The target was a CmcI family methyltransferase from Pseudomonadota, possibly just one domain of it. The site was a largely hydrophobic helical face, together with neighbouring loops rich in leucine and proline.

Target sequence: KPDLIIETGIAHGGSVIMNASLLALLDYCDAQSEGGLLDPSKPKRRVVAVDIDIRSHNRDAIVAHPLAGRIQMIQGSSIDPEVVKQVKTA

The starting binder, a 120-residue nanobody: EVQLVESGGGLVQAGGSLRLSCAASGFISSMPIETWYRQAPGKEREWVAAILSGILTKYADSVKGRFTISRDNSKNTVYLQMNSLKPEDTAVYYCNVFQFLPGNRAGNYWGQGTQVTVSS

Predicted complex (target, then binder):
């Protein structure tokens, strides 16, 4: 089970939200197996999404989503060394 | 706030079937985690089945192949179809909804439970 999903392309955020939901379910199951409850402020599994062009309305929609805390958006080319550095440190 | 009401419990002979319902009132997001738990007398509450967003399901090993969790979005209701019931399935069954809320918060709601008794 992955702790991190890296995506290229955000568009309307459908894939990013779906992957964040699956990771949230995995975190929920882990917390329950440990006798606890998932803490939404401390996500263990996250999505990092890289997109060369993140439109402001799509960014705003993702930031407002209840799962936003497990999604990191990086604007830039996936072959740009600075973007690669940001992904590696995510 | 969200309120959950379970129904559909009762007395049934081993090998029989029951369908439990959990009707929710109040706001449920498009991505809830909805779970059935059960607790037999003198035992700890145990996880039975979960459904995420009405689509992704997961079951405890003890009920796989016999129980099916599902959701009717139009009625805001979660179901647990229980087939091939065994005396060890006897318990109070509880419905739980967990949902993410904006601002890194969560709602976690429980019903009052419905008794299932399976006679041999």
């Amino acid at each position: 089970k992955p702790d991190l999903i890296i995506e290229t392309g955000i568009a309307h955020g459908g894939s990013v939200i779906m992957n964040a939901s699956l990771l949230a379910l995995l975190d929920y199951c882990d917390a329950q197996s440990e006798g606890g409850l998932l803490d939404p402020s401390k996500p263990k599994r996250r999505v990092v999404a890289v997109d060369i062009d993140i439109r402001s309305h799509n960014r705003d929609a993702i930031v407002a989503h209840p799962l936003a805390g497990r999604i990191q958006m990086i604007q830039g080319s996936s072959i740009d060394p600075e973007v690669v550095k940001q992904v590696k440190t995510a | 706030e969200v309120q959950l009401v379970e129904s559909g419990g009762g007395l049934v002979q081993a090998g029989g079937s029951l369908r439990l319902s959990c009707a929710a009132s109040g706001f449920i997001s498009s991505m809830p985690i909805e779970t059935w738990y059960r607790q037999a007398p003198g035992k700890e509450r145990e996880w039975v089945a979960a459904i995420l967003s009405g689509i992704l399901t997961k079951y405890a090993d003890s009920v796989k192949g016999r129980f099916t969790i599902s959701r009717d979005n139009s009625k805001n209701t979660v179901y647990l179809q229980m087939n091939s019931l065994k005396p060890e399935d006897t318990a109070v069954y509880y419905c739980n909804v967990f949902q993410f809320l904006p601002g890194n918060r969560a709602g976690n709601y429980w019903g009052q439970g419905t008794q299932v008794t399976v006679s041999s």

Residues are numbered sequentially along each chain, not by an antibody scheme. Every structure and every effect on binding here was computed, not measured.

The first design changed the binder's asparagine 104 to lysine, in CDR3, where the asparagine had rested against the target's Ser41. Think of this as a large downgrade to predicted binding. The variant could not be placed reliably on the target, but a long, charged side chain may have been hard to accommodate beside that loop.

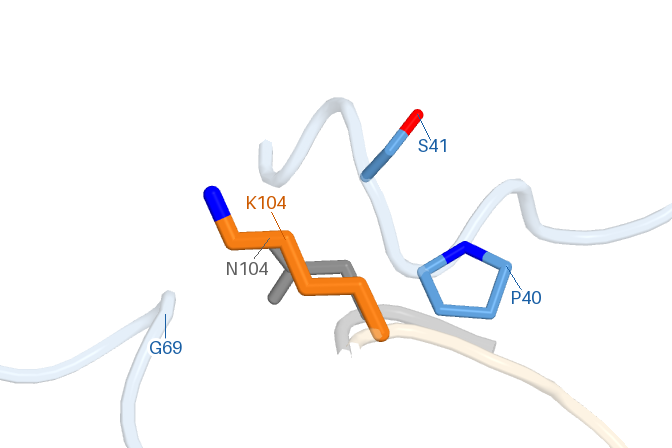
Asparagine 104 (gray) to lysine (orange), with the target's Pro40, Ser41 and Gly69 in blue. Throughout, dashed lines are the polar contacts of just the one model drawn; the description keeps to bonds found in a majority of the models.

Again from the starting design came phenylalanine 98 to leucine. This CDR3 ring had nestled among the target's Tyr28, Leu37 and Leu38. The variant was predicted to engage the target less strongly than the running best did, and its binding position was uncertain. Leucine kept the hydrophobic character, so the ring's size or flat face probably mattered.

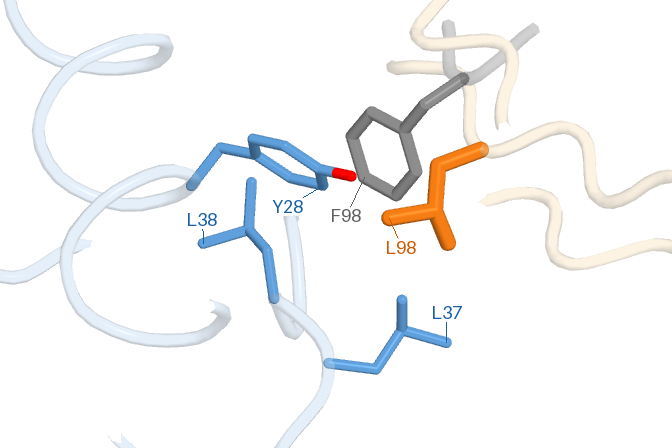
Phenylalanine 98 to leucine, with the target's Tyr28, Leu37 and Leu38.

Changing asparagine 104 to glycine removed the side chain that had met the target's Ser41. Relative to the running best, this design was expected to bind far worse, and no dependable complex emerged. With both lysine and glycine disfavored, I suspect that asparagine provided a particular fit or helped shape CDR3.

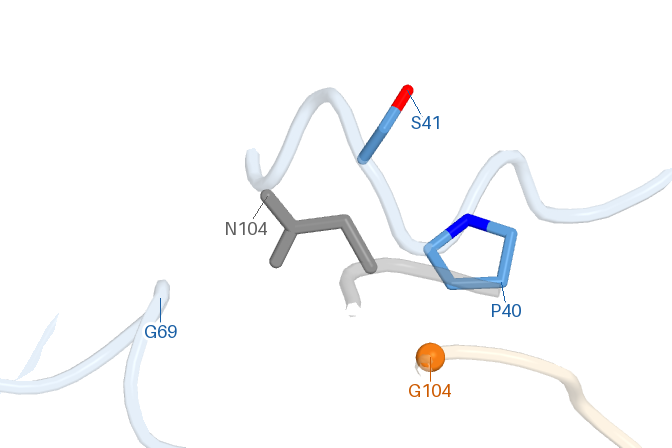
Asparagine 104 to glycine, near the target's Pro40, Ser41 and Gly69.

Next came phenylalanine 100 to leucine, also in CDR3. The ring had reached the target's helical Ala24 and its loop residues Leu38, Pro40 and Leu67. Predicted affinity turned out much lower. The new contacts could not be trusted, but leucine was plausibly too small to span this hydrophobic hollow between helix and loops.

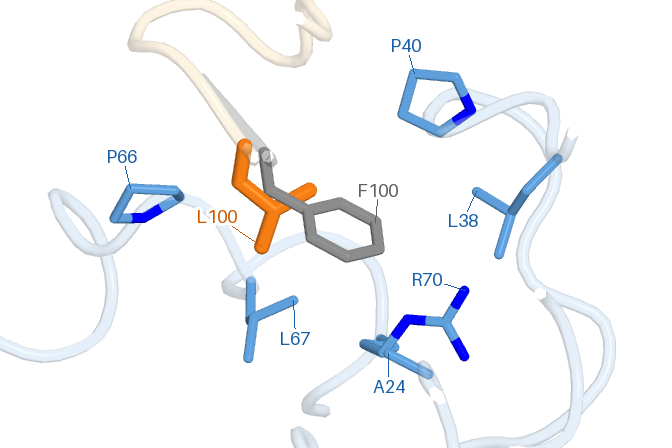
Phenylalanine 100 to leucine, overlaid on the earlier pose, among the target's Ala24, Leu38, Pro40 and Leu67.

In CDR2, leucine 52 to aspartate altered a side chain lying against the target's Ser21 and Leu25. The change sharply decreased the binder's computed affinity and left its placement unresolved. A carboxylate here would probably have had to shed water with no positive partner to compensate.

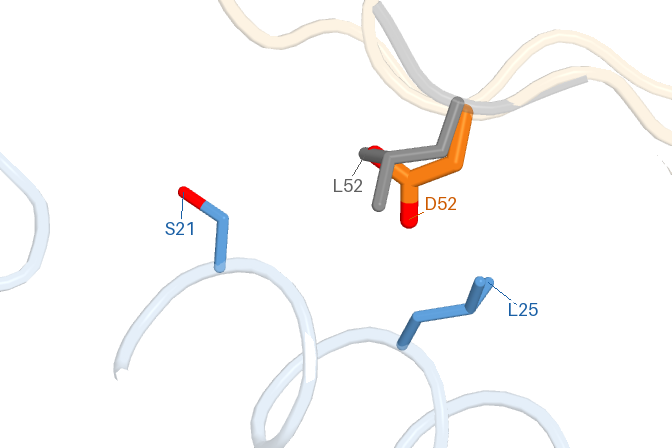
Leucine 52 to aspartate, overlaid on the earlier pose, with the target's Ser21 and Leu25.

Leucine 101 to proline involved a CDR3 residue that had only grazed the target's Pro66. It was predicted to be highly detrimental to binding, and gave no settled arrangement. Proline restricts the backbone and lacks an amide hydrogen, so it may have distorted the loop carrying the binder's Phe100.

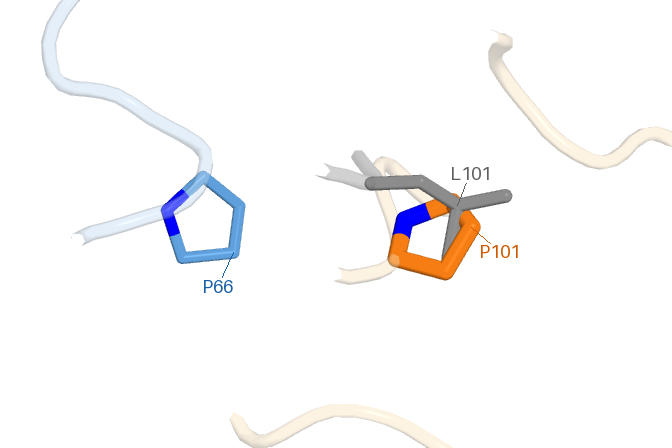
Leucine 101 to proline, overlaid on the earlier pose, beside the target's Pro66.

Further along CDR3, arginine 105 to leucine replaced a residue that had brushed the target's Pro40. This amounted to a roughly neutral replacement for predicted binding, and it was not kept. Leucine met Pro40 just as lightly, while the binder's Thr35 gained a hydrogen bond to the target's Tyr28. The arginine's charge apparently contributed little at this edge.

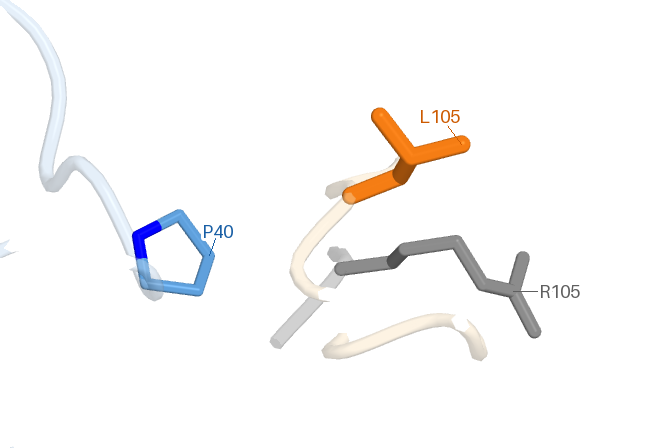
Arginine 105 to leucine, beside the target's Pro40.

Leucine 52 to glutamate put a longer acid where the binder had contacted the target's Ser21 and Leu25. As modelled, the variant engaged the target far less strongly than the running best did, with no well-defined position. The extra reach did not rescue the acid, which suggested that negative charge suited this patch poorly.

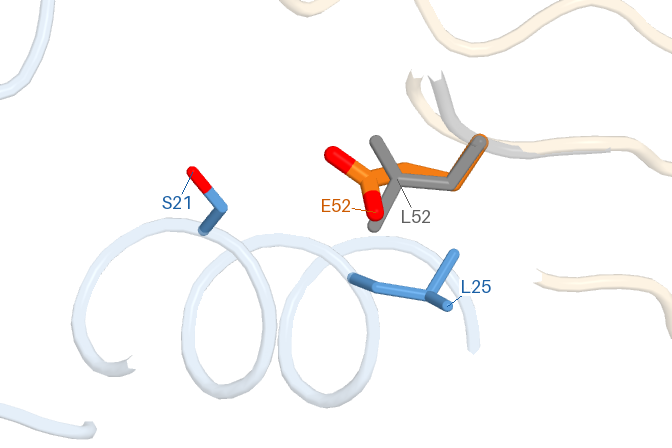
Leucine 52 to glutamate, overlaid on the earlier pose, with the target's Ser21 and Leu25.

Glutamine 99 to glutamate changed a CDR3 residue that had made no consistent contact with the target. This design was predicted to bind better, and it became the running best. Glu99 made no lasting contact either, but the binder's Asn104 now also leaned on the target's Pro40. A shift in the loop was possible, though the contacts did not establish the cause.

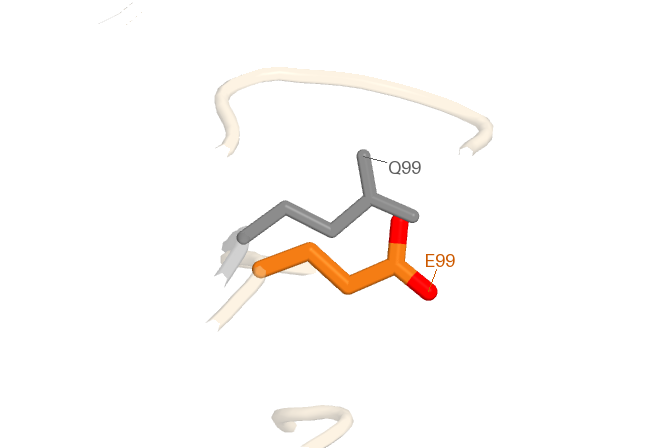
Glutamine 99 to glutamate, with no target residue near enough to be drawn.

With Glu99 in place, the next replacement was leucine 101 to phenylalanine, at the glancing contact with the target's Pro66. Computed affinity turned out higher, and the replacement was carried forward. Phe101 itself still only skimmed Pro66, but its binder neighbours Phe100 and Pro102 now settled against that proline. Taken with the proline variant, this suggested that position 101 acted mainly through the shape of CDR3.

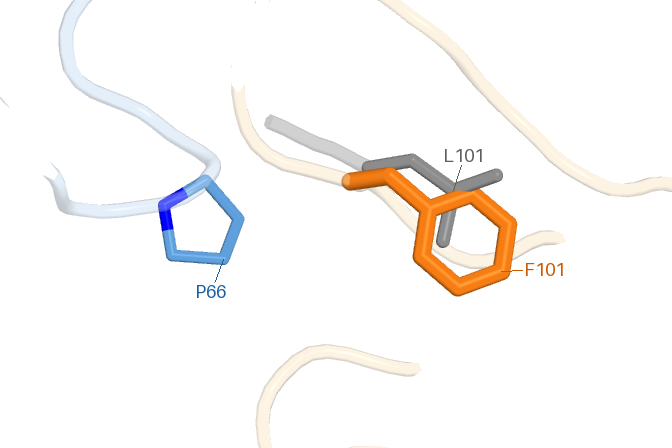
Leucine 101 to phenylalanine, beside the target's Pro66.

On that background, proline 102 to isoleucine altered one of the CDR3 residues resting on the target's Pro66. The change greatly decreased predicted affinity, and the complex became too uncertain to interpret. The proline ring had probably held a turn that isoleucine, although hydrophobic, could not maintain.

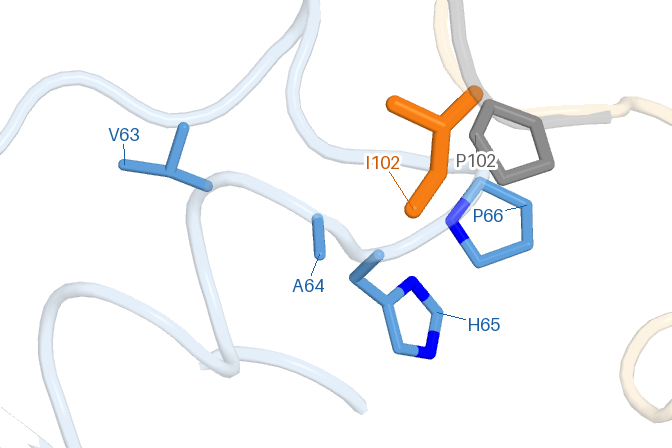
Proline 102 to isoleucine, overlaid on the earlier pose, near the target's Ala64, His65 and Pro66.

Lysine 58 to tyrosine changed a CDR2 side chain that had lain along the target's Leu25, Leu26 and Cys29. It was expected to be very detrimental to binding. Tyr58 appeared elsewhere, against the target's Pro40 and Leu67 and hydrogen-bonded to Arg70. Meanwhile the binder's Trp47 lost its hydrogen bond to the target's Ser33, and its Phe100 and Asn104 left the target's Pro66 and Pro40, respectively. I read this as a repositioned binder, perhaps because a rigid ring could not follow the helix as lysine's flexible chain had.

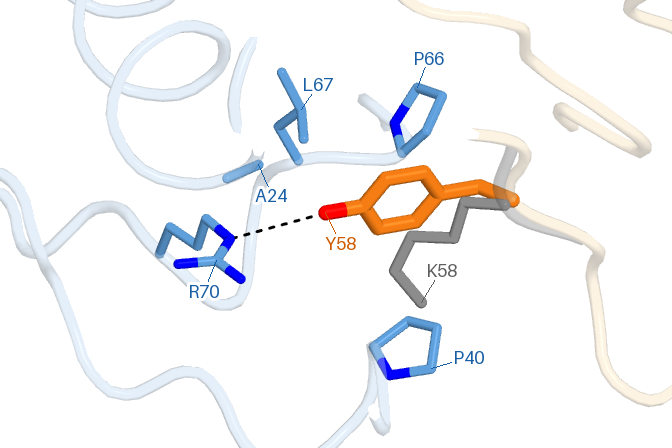
Lysine 58 to tyrosine, with the earlier binder overlaid on the variant's pose, near the target's Pro40, Leu67 and Arg70.

Leucine 52 to alanine shortened the side chain facing the target's Ser21 and Leu25. Think of it as about neutral for predicted binding; the running best kept its leucine. Ala52 retained only Leu25. The binder's Met31 left the target's Pro66 and reached Ile17, while its Ile33 and Ile55 picked up the target's Ala24 and Met18, respectively. These adjustments may have offset the lost bulk, and they pointed to charge as the trouble with the acids.

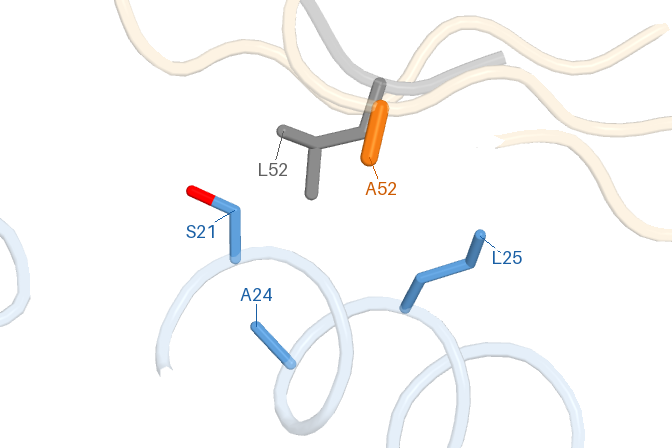
Leucine 52 to alanine, with the target's Ser21, Ala24 and Leu25.

Asparagine 108 to glycine took away a CDR3 side chain that had abutted the target's Leu37. Modelled affinity turned out far lower, with no reliable binding geometry. Either the missing contact or a looser backbone near the base of the loop could have been responsible.

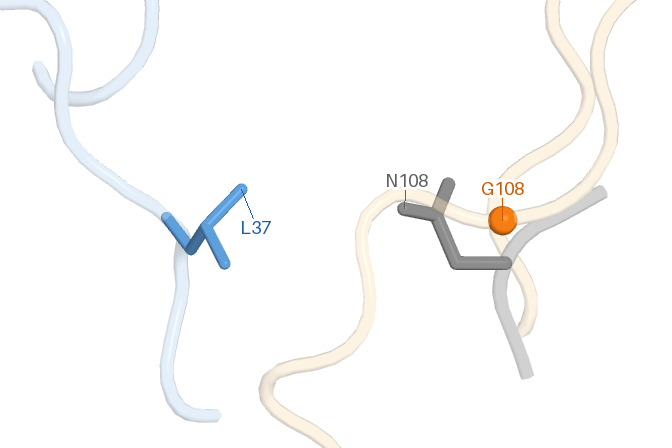
Asparagine 108 to glycine, beside the target's Leu37.

In CDR1, threonine 35 to leucine enlarged a residue tucked against the target's Tyr28. The replacement steeply decreased predicted affinity, and the binder found no convincing position. That tyrosine was already flanked by the binder's Ile33, Asn96 and Phe98, so leucine may have crowded it. Loss of the threonine hydroxyl could also have counted.

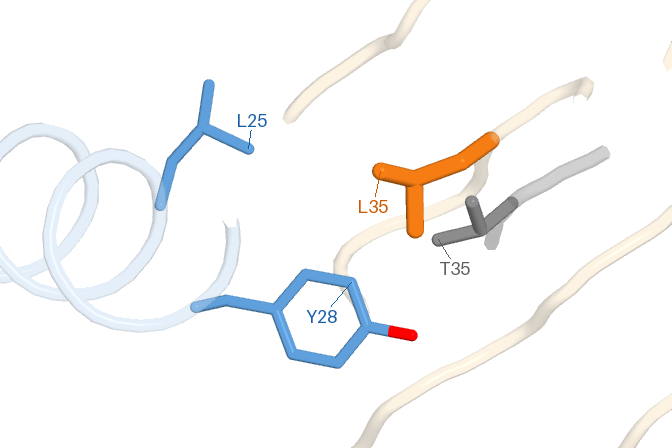
Threonine 35 to leucine, with the target's Leu25 and Tyr28.

Leucine 56 to arginine changed a CDR2 residue that had covered the target's Met18, Ser21 and Leu22. It was computed to be strongly detrimental to binding. Arg56 held on to Leu22 alone, and the binder's Met31, Trp47 and Asn104 lost contact with the target's Pro66, Gln32 and Pro40, respectively. A bulky charged group probably sat badly on this greasy stretch of helix and disturbed the wider interface.

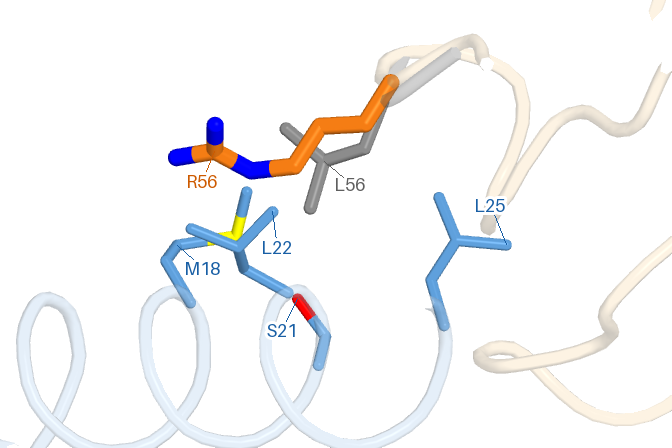
Leucine 56 to arginine, with the target's Met18, Ser21, Leu22 and Leu25.

Methionine 31 to valine altered a CDR1 residue that had stretched across the target's His65, Pro66 and Leu67. This was an upgrade to predicted binding, and the design became the running best. Val31 kept Pro66 and Leu67 but gave up His65, so added contact did not explain the gain. A compact, branched side chain may have had less freedom to lose on binding.

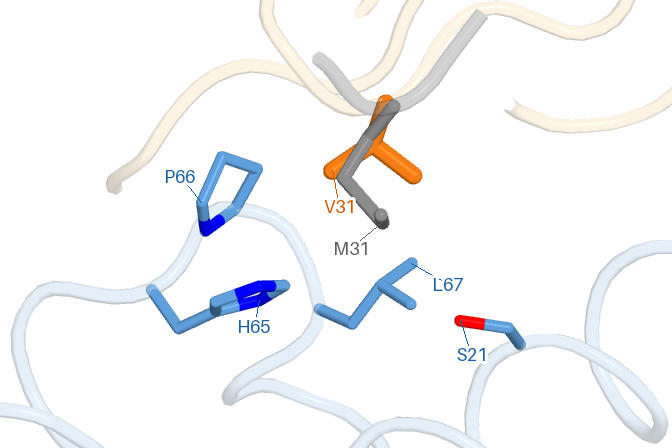
Methionine 31 to valine, with the target's His65, Pro66 and Leu67.

With Val31 retained, phenylalanine 98 to serine replaced the ring lodged among the target's Tyr28, Leu37 and Leu38. The variant was predicted to engage the target far less strongly than the running best did, and its orientation was unclear. Small, polar serine presumably supplied even less of the needed hydrophobic surface than leucine had.

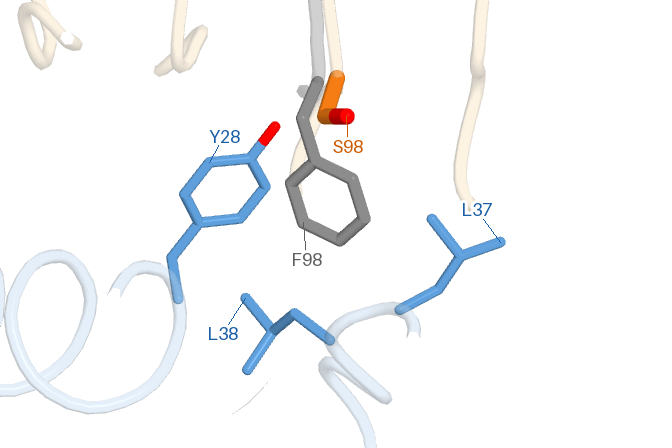
Phenylalanine 98 to serine, with the target's Tyr28, Leu37 and Leu38.

The best design overall combined glutamine 99 to glutamate, leucine 101 to phenylalanine and methionine 31 to valine. It was predicted to bind far better than the start, although confidence in its modelled interface was only moderate.

Final sequence: EVQLVESGGGLVQAGGSLRLSCAASGFISSVPIETWYRQAPGKEREWVAAILSGILTKYADSVKGRFTISRDNSKNTVYLQMNSLKPEDTAVYYCNVFEFFPGNRAGNYWGQGTQVTVSS

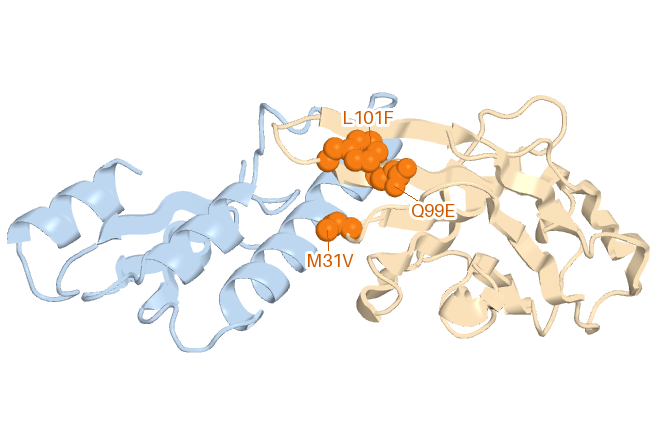
The final complex, with the target in pale blue, the binder in pale orange and the side chains that differ from the start as orange spheres.

For this target, the predictions favored a binder that covered both the hydrophobic helix and the adjoining loops. In CDR3, that meant aromatic rings at 98 and 100, the first against the target's Tyr28, Leu37 and Leu38, the second bridging Ala24 and the loops around Pro40 and Leu67. Leucine was not enough at either position. The binder's Pro102, Asn104 and Asn108 were preferred to the alternatives tried, while Glu99 and Phe101 seemed to help indirectly.

Along the helix, the predictions favored leucine at binder position 56, a nonpolar leucine or alanine at 52, flexible lysine at 58 and small threonine at 35. The binder's Tyr37 and Asn96 hydrogen-bonded to the target's Tyr28, but neither was varied. At binder position 31, compact valine suited the target's Pro66 and Leu67. The choices to avoid, by these predictions, were acids at 52, arginine at 56, tyrosine at 58, leucine at 35 and lysine at 104, along with replacements likely to reshape CDR3: adding proline at 101, removing it at 102, or putting glycine at 104 or 108.